Biochemist: A glutamate ringed by hydrogen bonds from a nanobody's CDR2 marks this site on a Streptomyces acyl carrier protein.

The target sequence is: MASPALTREFVEQFVLAELVRLGAEESEIGSGAALEDLGLDSLDMTELGTAVKRHLGVEVRPRDFEDVVVVQDALDVVHGRAGL

The starting nanobody is: EVQLVESGGGLVQPGGSLRLSCAASGFTFSKYFMSWVRQAPGKGLEWVATISPKGSLIYYVDSVKGRFTISRDNAKKSLYLQMNSLRAEDTAVYYCARGIYYDSSGYDREYFEHRGQGTLVTVSS

The predicted pose of the binder on its target:
Amino acid sequence: MASPALTREFVEQFVLAELVRLGAEESEIGSGAALEDLGLDSLDMTELGTAVKRHLGVEVRPRDFEDVVVVQDALDVVHGRAGL
Amino acid sequence: EVQLVESGGGLVQPGGSLRLSCAASGFTFSKYFMSWVRQAPGKGLEWVATISPKGSLIYYVDSVKGRFTISRDNAKKSLYLQMNSLRAEDTAVYYCARGIYYDSSGYDREYFEHRGQGTLVTVSS
């Protein structure tokens, strides 16, 4: 069976789960939550990009995250790179 | 070792209800997203639902929204799926899985994993 096509909802689920794995408190994750306030740094965002590439097949480089401040910014980057 | 044991499947008429359970051991259950996936006869795995460690993030495949409810009890290390308004197309073996997503690709093992034989749900008149 071939993998299903990516949807915006699945990408959101994956990115949020990865942020929680990297240390964000799930009850504090809102679209406007600052990644720094969730305890995430540039190394964590590099790991997010690696996980997105490995598991979703979506190419996201560290510089794609350079202007990301809040959770929604990170989602927007990944959605944009996935053509969603 | 990680162990997940599904139960609660059975034969039910269309429109009926079943509640699936999953007993977890061998890992810190409360730290992981957990999912239900299913496999209909002759088909690949289909993701059904996912719940975050504390239960604050919950997702469903569109075909089950409004009919199925995923829940968890971290003290009992248990995952549940309440299935209402069952349809023939819900007939499948249901698997409990650690992680956020699984499909037939196989490369998501690090984030999504299932164990055991699953539990068969048959919806037939």
């Amino acid at each position: 069976m071939a993998s299903p096509a990516l949807t915006r909802e699945f990408v959101e689920q994956f990115v949020l789960a990865e942020l929680v794995r990297l240390g964000a408190e799930e009850s504090e994750i809102g679209s406007g939550a600052a990644l720094e306030d969730l305890g995430l740094d540039s190394l964590d965002m590099t790991e997010l990009g690696t996980a997105v590439k490995r598991h979703l097949g979506v190419e996201v480089r560290p510089r794609d995250f350079e202007d990301v401040v809040v959770v929604q910014d990170a989602l927007d980057v990944v959605h944009g790179r996935a053509g969603l | 070792e990680v162990q997940l044991v599904e139960s609660g499947g059975g034969l039910v008429q269309p429109g009926g209800s079943l509640r699936l359970s999953c007993a977890a051991s061998g890992f810190t259950f409360s730290k992981y997203f957990m999912s239900w996936v299913r496999q209909a006869p002759g088909k690949g795995l289909e993701w059904v639902a996912t719940i975050s460690p504390k239960g604050s993030l919950i997702y469903y495949v569109d075909s089950v929204k409004g009919r199925f409810t995923i829940s968890r009890d971290n003290a009992k290390k248990s995952l549940y799926l309440q299935m209402n308004s069952l349809r023939a197309e819900d007939t499948a073996v249901y698997y409990c899985a650690r992680g956020i997503y699984y499909d037939s690709s196989g490369y998501d093992r690090e984030y999504f994993e299932h164990r055991g034989q699953g539990t068969l749900v048959t919806v037939s008149s």

How do they meet?

Structural biologist: All structures and outcomes here are computed predictions, not laboratory measurements. Numbering each chain sequentially, that glutamate is target E26, held by binder residues S52, K54, G55 and S56. Binder T50 hydrogen-bonds to target Q13, while CDR1 and CDR3 cover target F14, A17, V20 and R21. Each mutant builds on the best design so far, the reference, and is judged against it.

Biochemist: What do S105→R and E110→L in CDR3 do?

Structural biologist: They are predicted to weaken binding, so the starting design remains the reference. Neither original residue holds a steady target contact, and the mutant cannot be placed reliably, which leaves the loss unexplained.

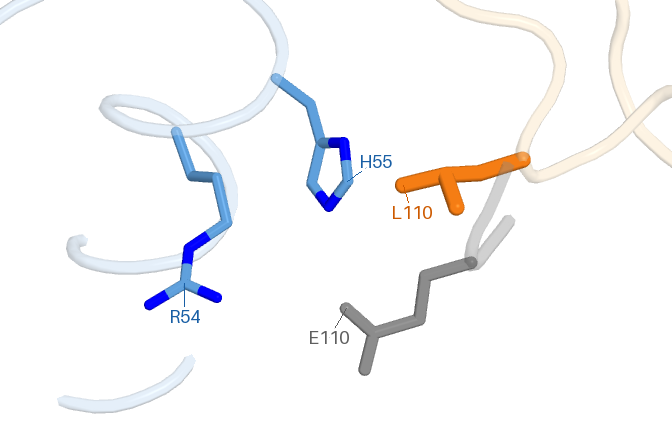
E110→L is shown with target R54 and H55, with the old side chain gray, the new one orange and target residues blue. Dashes in these pictures mark polar contacts in a single prediction; the discussion ignores those that don't recur across predictions.

Biochemist: And Y101→E, S104→I and D108→N, in the same loop?

Structural biologist: These are predicted to strengthen binding, and this mutant becomes the reference. The old residues only graze target F10, S3 and H55, respectively, and the new ones make no lasting contact. The pose shifts, however: binder W47 gains packing against target E9 and F10, and binder L57 against target I29. That may outweigh binder G55 losing its bond to target E26 and binder I100 leaving target A17.

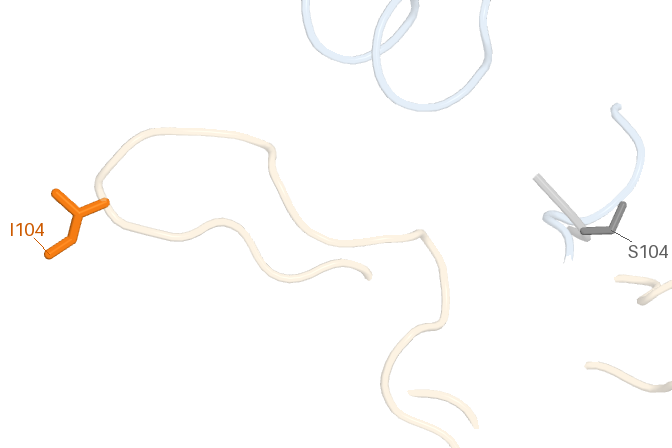
S104→I is shown with the old binder laid onto the new pose and no target residue close enough to draw.

Biochemist: What about S52→E and G55→F in CDR2, with Y107→A in CDR3?

Structural biologist: Predicted binding weakens sharply, and no dependable pose emerges. Binder S52 hydrogen-bonds to target E26 in the reference, with G55 close by. An acid and a bulky ring plausibly fit badly beside that carboxylate, though no edit is isolated.

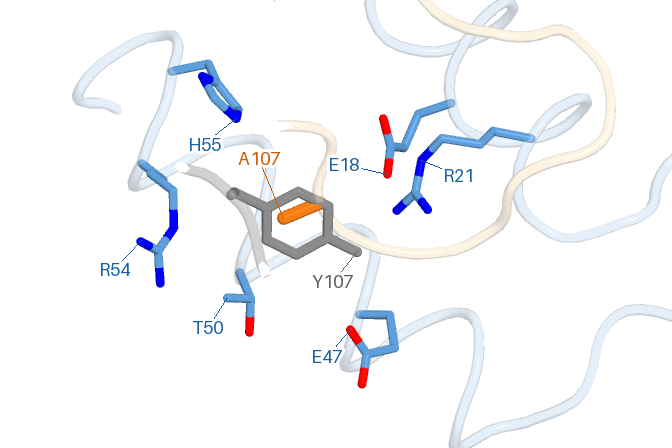
Y107→A, laid onto the earlier pose, is shown with target E18, R21, E47, T50, R54 and H55.

Biochemist: How do L57→Y and Y59→W in CDR2 fare with F112→L in CDR3?

Structural biologist: They are predicted to weaken binding greatly. Binder Y57 gains a hydrogen bond to the backbone of target I29, and binder W59 one to target E12. But the pose shifts, and binder position 112 loses its packing against target P4 and F10. The new bonds may not repay that lost hydrophobic contact.

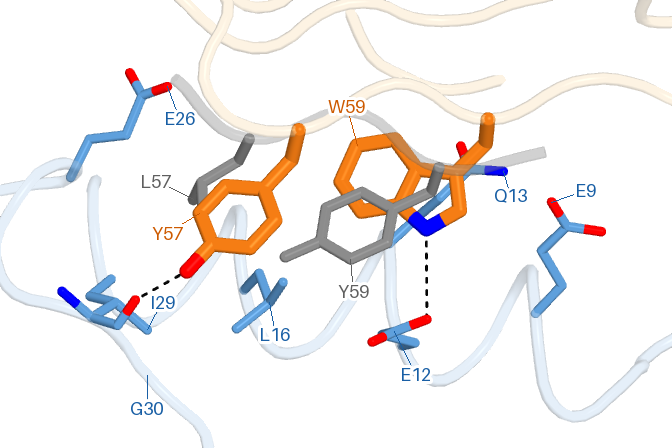
Y59→W and L57→Y appear with target E9, E12, Q13, L16, E26 and I29.

Biochemist: What does K54→T do in CDR2?

Structural biologist: It is predicted to strengthen binding and is carried forward. Threonine gives up lysine's salt bridge to target E25, keeps the backbone bond and packing with target E26, and adds a hydrogen bond to it. Binder S56 loses its backbone bond there. A short hydroxyl side chain may suit this carboxylate, with less flexibility to surrender than lysine.

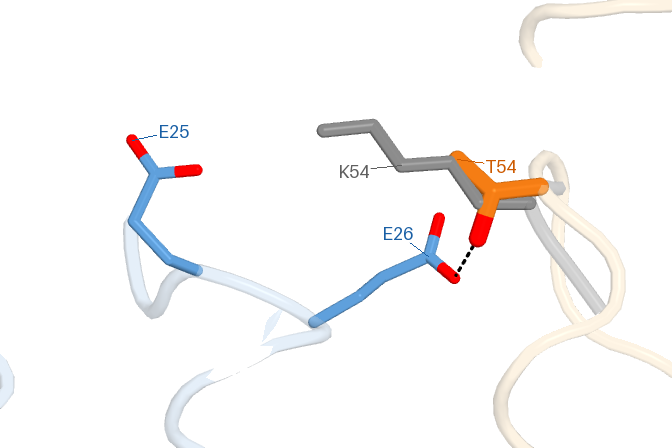
K54→T is shown with target E25 and E26.

Biochemist: And T50→I, at the start of CDR2?

Structural biologist: That edit alone is predicted to weaken binding severely, leaving the pose uncertain. Threonine both packs against target Q13 and hydrogen-bonds to it. Isoleucine is similarly branched but larger and without a hydroxyl, suggesting that the glutamine needs a compact polar partner.

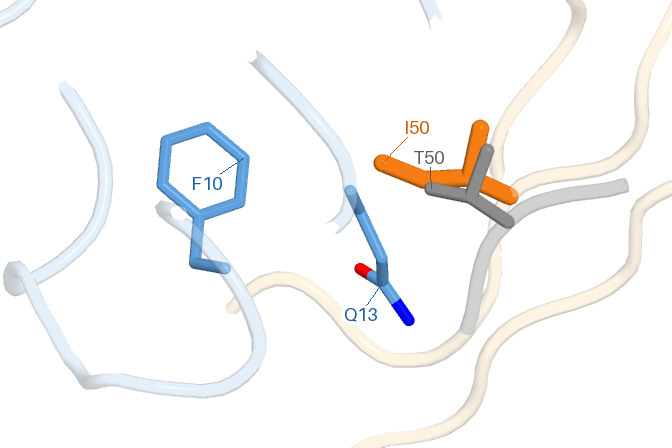
T50→I is shown with target F10 and Q13.

Biochemist: What comes of Y59→L with Y107→H?

Structural biologist: The pair is predicted to strengthen binding, giving a new reference. Leucine keeps tyrosine's packing against target Q13 and L16 but leaves E12, while binder position 107 has no steady contact before or after. Elsewhere some packing is lost, but framework L45 gains a backbone-to-backbone hydrogen bond with target A5, and binder S56 meets target S27. Neither edit can take sole credit.

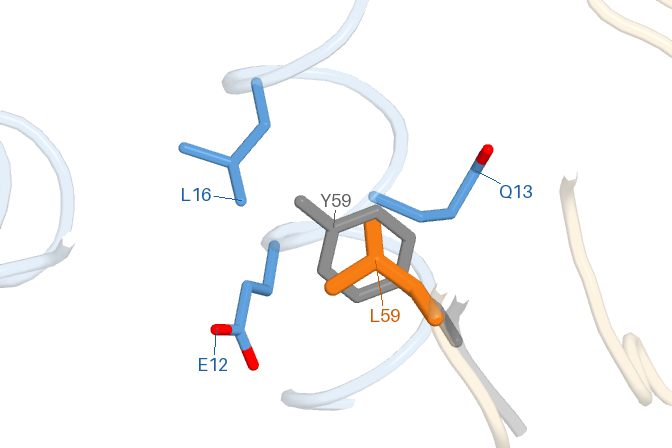
Y59→L appears with target E12, Q13 and L16.

Biochemist: What about Y102→H and G106→S in CDR3?

Structural biologist: Predicted binding is about the same, so the reference stands. Histidine only brushes target V20 and R21, where tyrosine packs, and serine loses glycine's faint contact with target R54. The tyrosine's close packing therefore seems dispensable here.

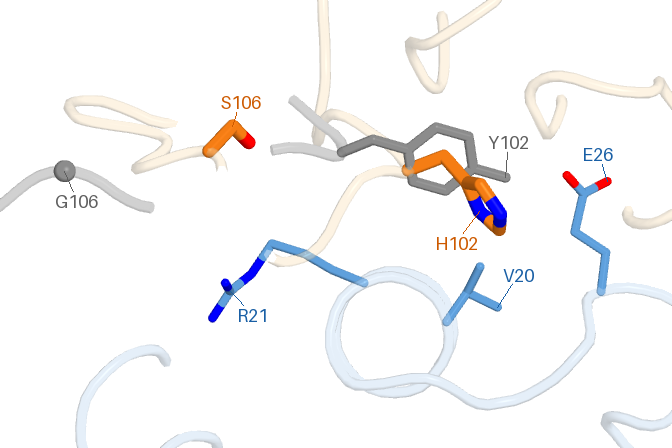
Y102→H and G106→S are shown with target V20, R21 and E26.

Biochemist: And T54→K together with H107→S?

Structural biologist: They leave predicted binding essentially unchanged and are not kept. Lysine recovers the salt bridge to target E25 but loses threonine's extra bond to E26, and binder S107 makes a backbone hydrogen bond with target R54. Since threonine is favored when compared alone, the serine may offset its removal.

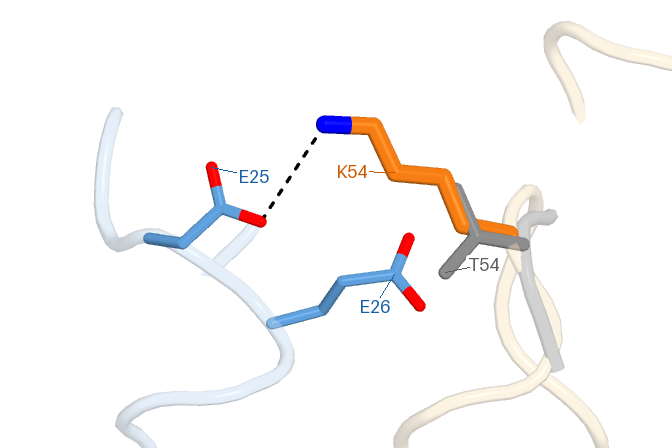
T54→K is shown with target E25 and E26.

Biochemist: How does T50→N with N108→Y turn out?

Structural biologist: Little changes in predicted binding, and the reference stays. Asparagine preserves the hydrogen bond to target Q13, consistent with a need for a small polar residue. Binder Y108 lies against target A51, R54 and H55, where N108 only skims H55, yet the pair brings no net benefit.

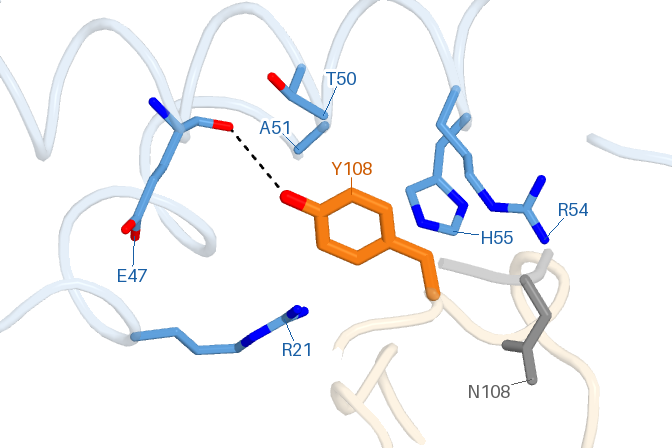
N108→Y is shown with target A51, R54 and H55, the old binder laid onto the new pose.

Biochemist: What happens with P53→H, E101→W and F112→Y?

Structural biologist: Binding is predicted to weaken greatly, with no trustworthy pose. In the reference, binder P53 rests on target E26, binder E101 grazes target R21, and binder F112 packs against target M1, P4 and F10. Every replacement is larger, so crowding is possible, but the cause is unresolved.

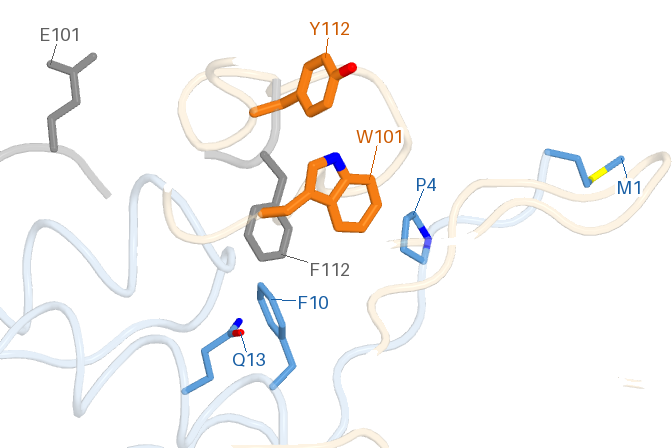
F112→Y and E101→W appear with target M1, P4, F10 and Q13.

Biochemist: And N108→S by itself?

Structural biologist: Predicted binding holds level, so the edit is not adopted. Serine replaces a glancing contact with hydrogen bonds to target R54 and H55, plus packing against H55. Such bonds may merely replace those the same groups make with water.

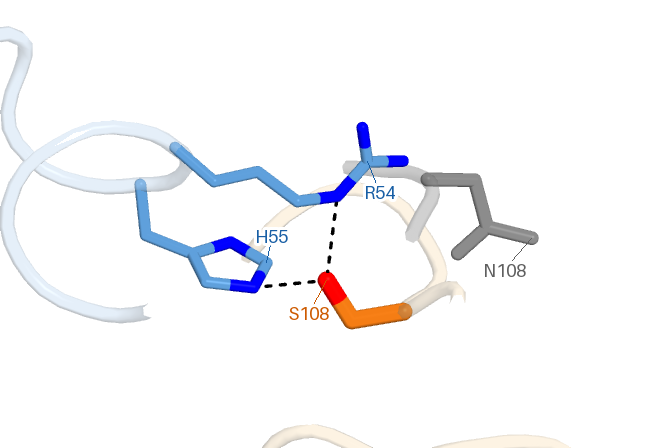
N108→S is shown with target R54 and H55, the old binder laid onto the new pose.

Biochemist: What do R109→I, Y111→F and F112→G do in CDR3?

Structural biologist: Together they are predicted to weaken binding. Isoleucine packs more closely against target H55 than arginine does. However, binder F111 loses tyrosine's hydrogen bond to target Q13 and trades target F14 for P4, while binder G112 retains only a trace of contact with target M1. Losing the hydroxyl, the neighboring ring or both could be responsible.

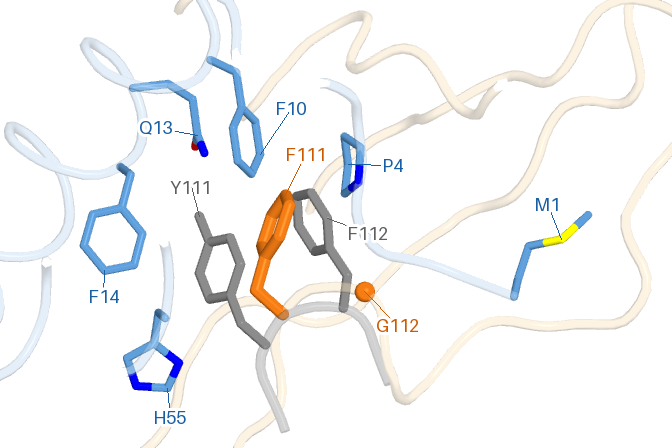
Y111→F and F112→G are shown with target M1, P4, F10, Q13, F14 and H55.

Biochemist: What about H107→Y with N108→S?

Structural biologist: This mutant is predicted to weaken binding substantially. Because N108→S alone is neutral, suspicion falls on the tyrosine, at least beside that serine. Both new residues just brush target H55, much as binder N108 does in the reference, so the contacts do not explain the size of the loss.

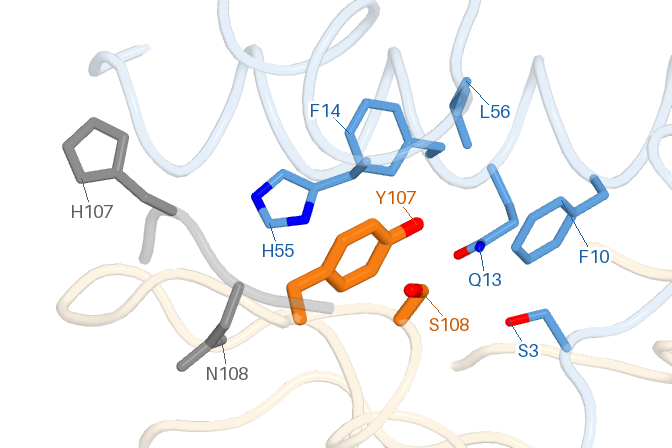
H107→Y and N108→S appear with target F10, F14, H55 and L56, the old binder laid onto the new pose.

Biochemist: And F33→I in CDR1 with P53→V in CDR2?

Structural biologist: Much weaker binding is predicted. Isoleucine keeps contact with target A17 but misses V20, which phenylalanine reaches, and valine largely loses proline's packing against target E26. Proline may also brace the loop, though the two effects cannot be separated.

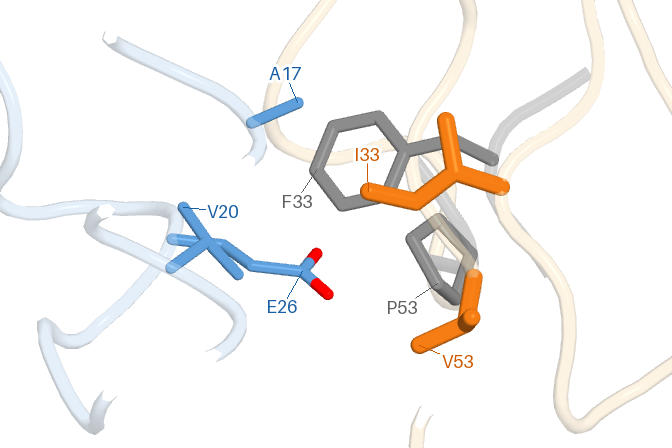
F33→I and P53→V are shown with target A17, V20 and E26.

Biochemist: How does S52→T fare?

Structural biologist: It is predicted to weaken binding sharply. Both residues hydrogen-bond to target E26 and pack against it, so the contacts offer no explanation. Perhaps the loop fits too closely around the glutamate to accept an extra methyl group.

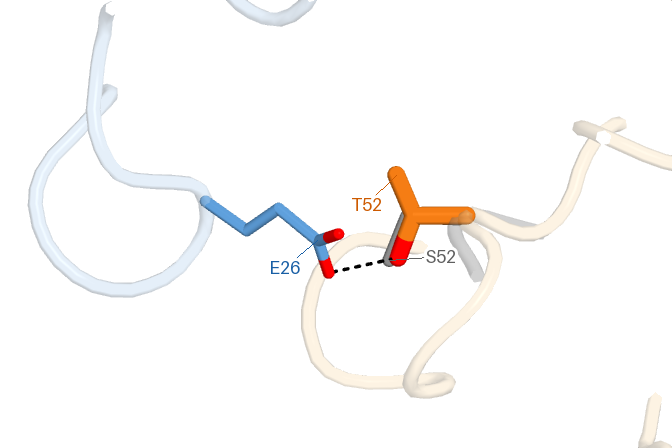
S52→T is shown with target E26.

Biochemist: What about T50→R, S52→G and R109→K?

Structural biologist: They are predicted to weaken binding by a wide margin. Arginine exchanges the bond to target Q13 for salt bridges with E9 and E12, glycine loses the bond to target E26, and lysine drops a faint contact with target H55. The pose shifts, and the framework loses contacts with target P4 and A5. Matching charges apparently cannot compensate for that disruption.

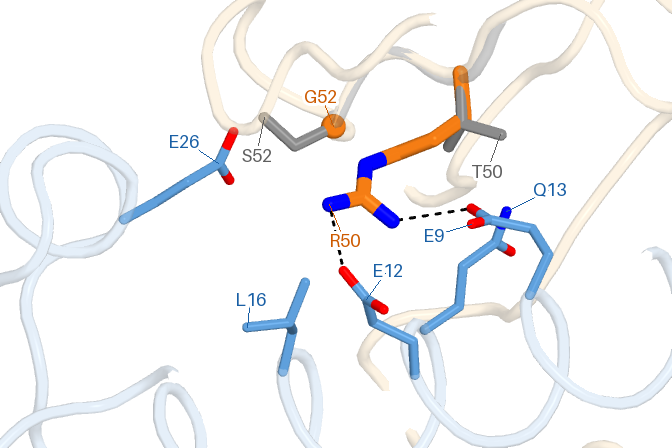
T50→R and S52→G appear with target E9, E12, Q13, L16 and E26, the old binder laid onto the new pose.

Biochemist: And E101→D?

Structural biologist: No real change in binding is predicted, so glutamate stays. Either acid only grazes target R21, which may be why the shorter side chain matters little.

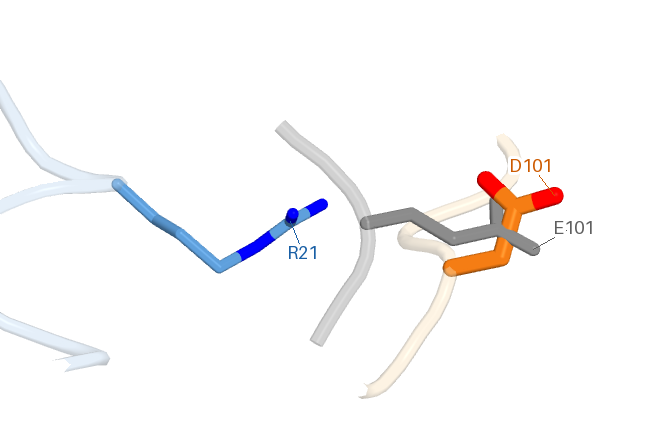
E101→D is shown with target R21.

Biochemist: What comes of T54→K, I100→L and H107→Y?

Structural biologist: The combination is predicted to weaken binding greatly. Lysine regains target E25 but loses a bond to E26, leucine keeps target R21 but leaves F14, and tyrosine makes no steady contact. The pose shifts, separating binder L45 from target P4 and A5. Lost packing may contribute, as may the tyrosine, which also features in an earlier large loss.

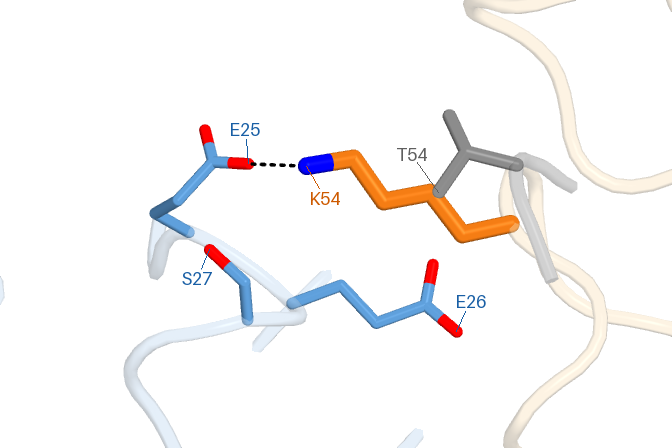
T54→K is shown with target E25, E26 and S27.

Biochemist: Which design is best overall?

Structural biologist: It is the reference carrying K54→T, Y59→L, Y101→E, S104→I, Y107→H and D108→N, predicted to bind far more strongly than the start, with a confidently modelled interface.

Its sequence is: EVQLVESGGGLVQPGGSLRLSCAASGFTFSKYFMSWVRQAPGKGLEWVATISPTGSLILYVDSVKGRFTISRDNAKKSLYLQMNSLRAEDTAVYYCARGIEYDISGHNREYFEHRGQGTLVTVSS

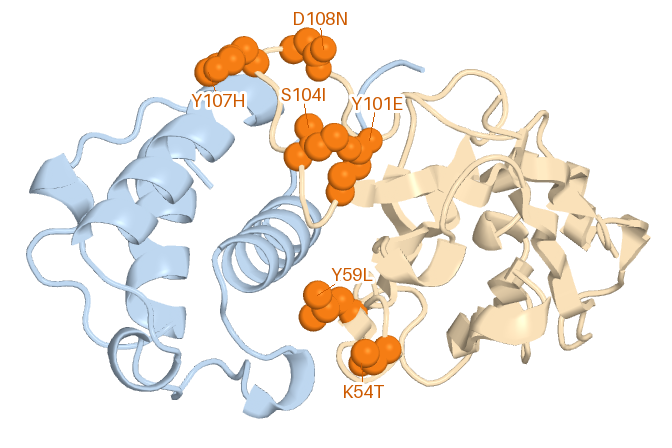
The final complex is shown with the target pale blue, the binder pale orange and side chains that differ from the start as orange spheres.

Biochemist: So what does this target want from a binder?

Structural biologist: The predictions favor compact polar side chains at two anchors. Around target E26, they favor binder S52 and T54, in a loop that retains P53 and S56. At target Q13, they favor a small hydrogen-bonding residue at binder position 50, threonine or apparently asparagine.

Hydrophobic packing surrounds those anchors. Binder F33 covers target A17 and V20, binder L57 and L59 meet target L16, and binder I100, Y111 and F112 together cover target P4, F10 and F14. Framework L45 and W47 extend the contact toward the target's N-terminus. Evidence for these residues comes from contacts and combined edits, so their individual importance is less certain.

The predictions argue against isoleucine at binder position 50, even slight enlargement at 52 and probably tyrosine at 107. Mutants that remove the rings at 33 or 112 also fare poorly. Extra contacts with target R54 and H55 bring no clear gain, and new salt bridges are not favored at the expense of the existing fit.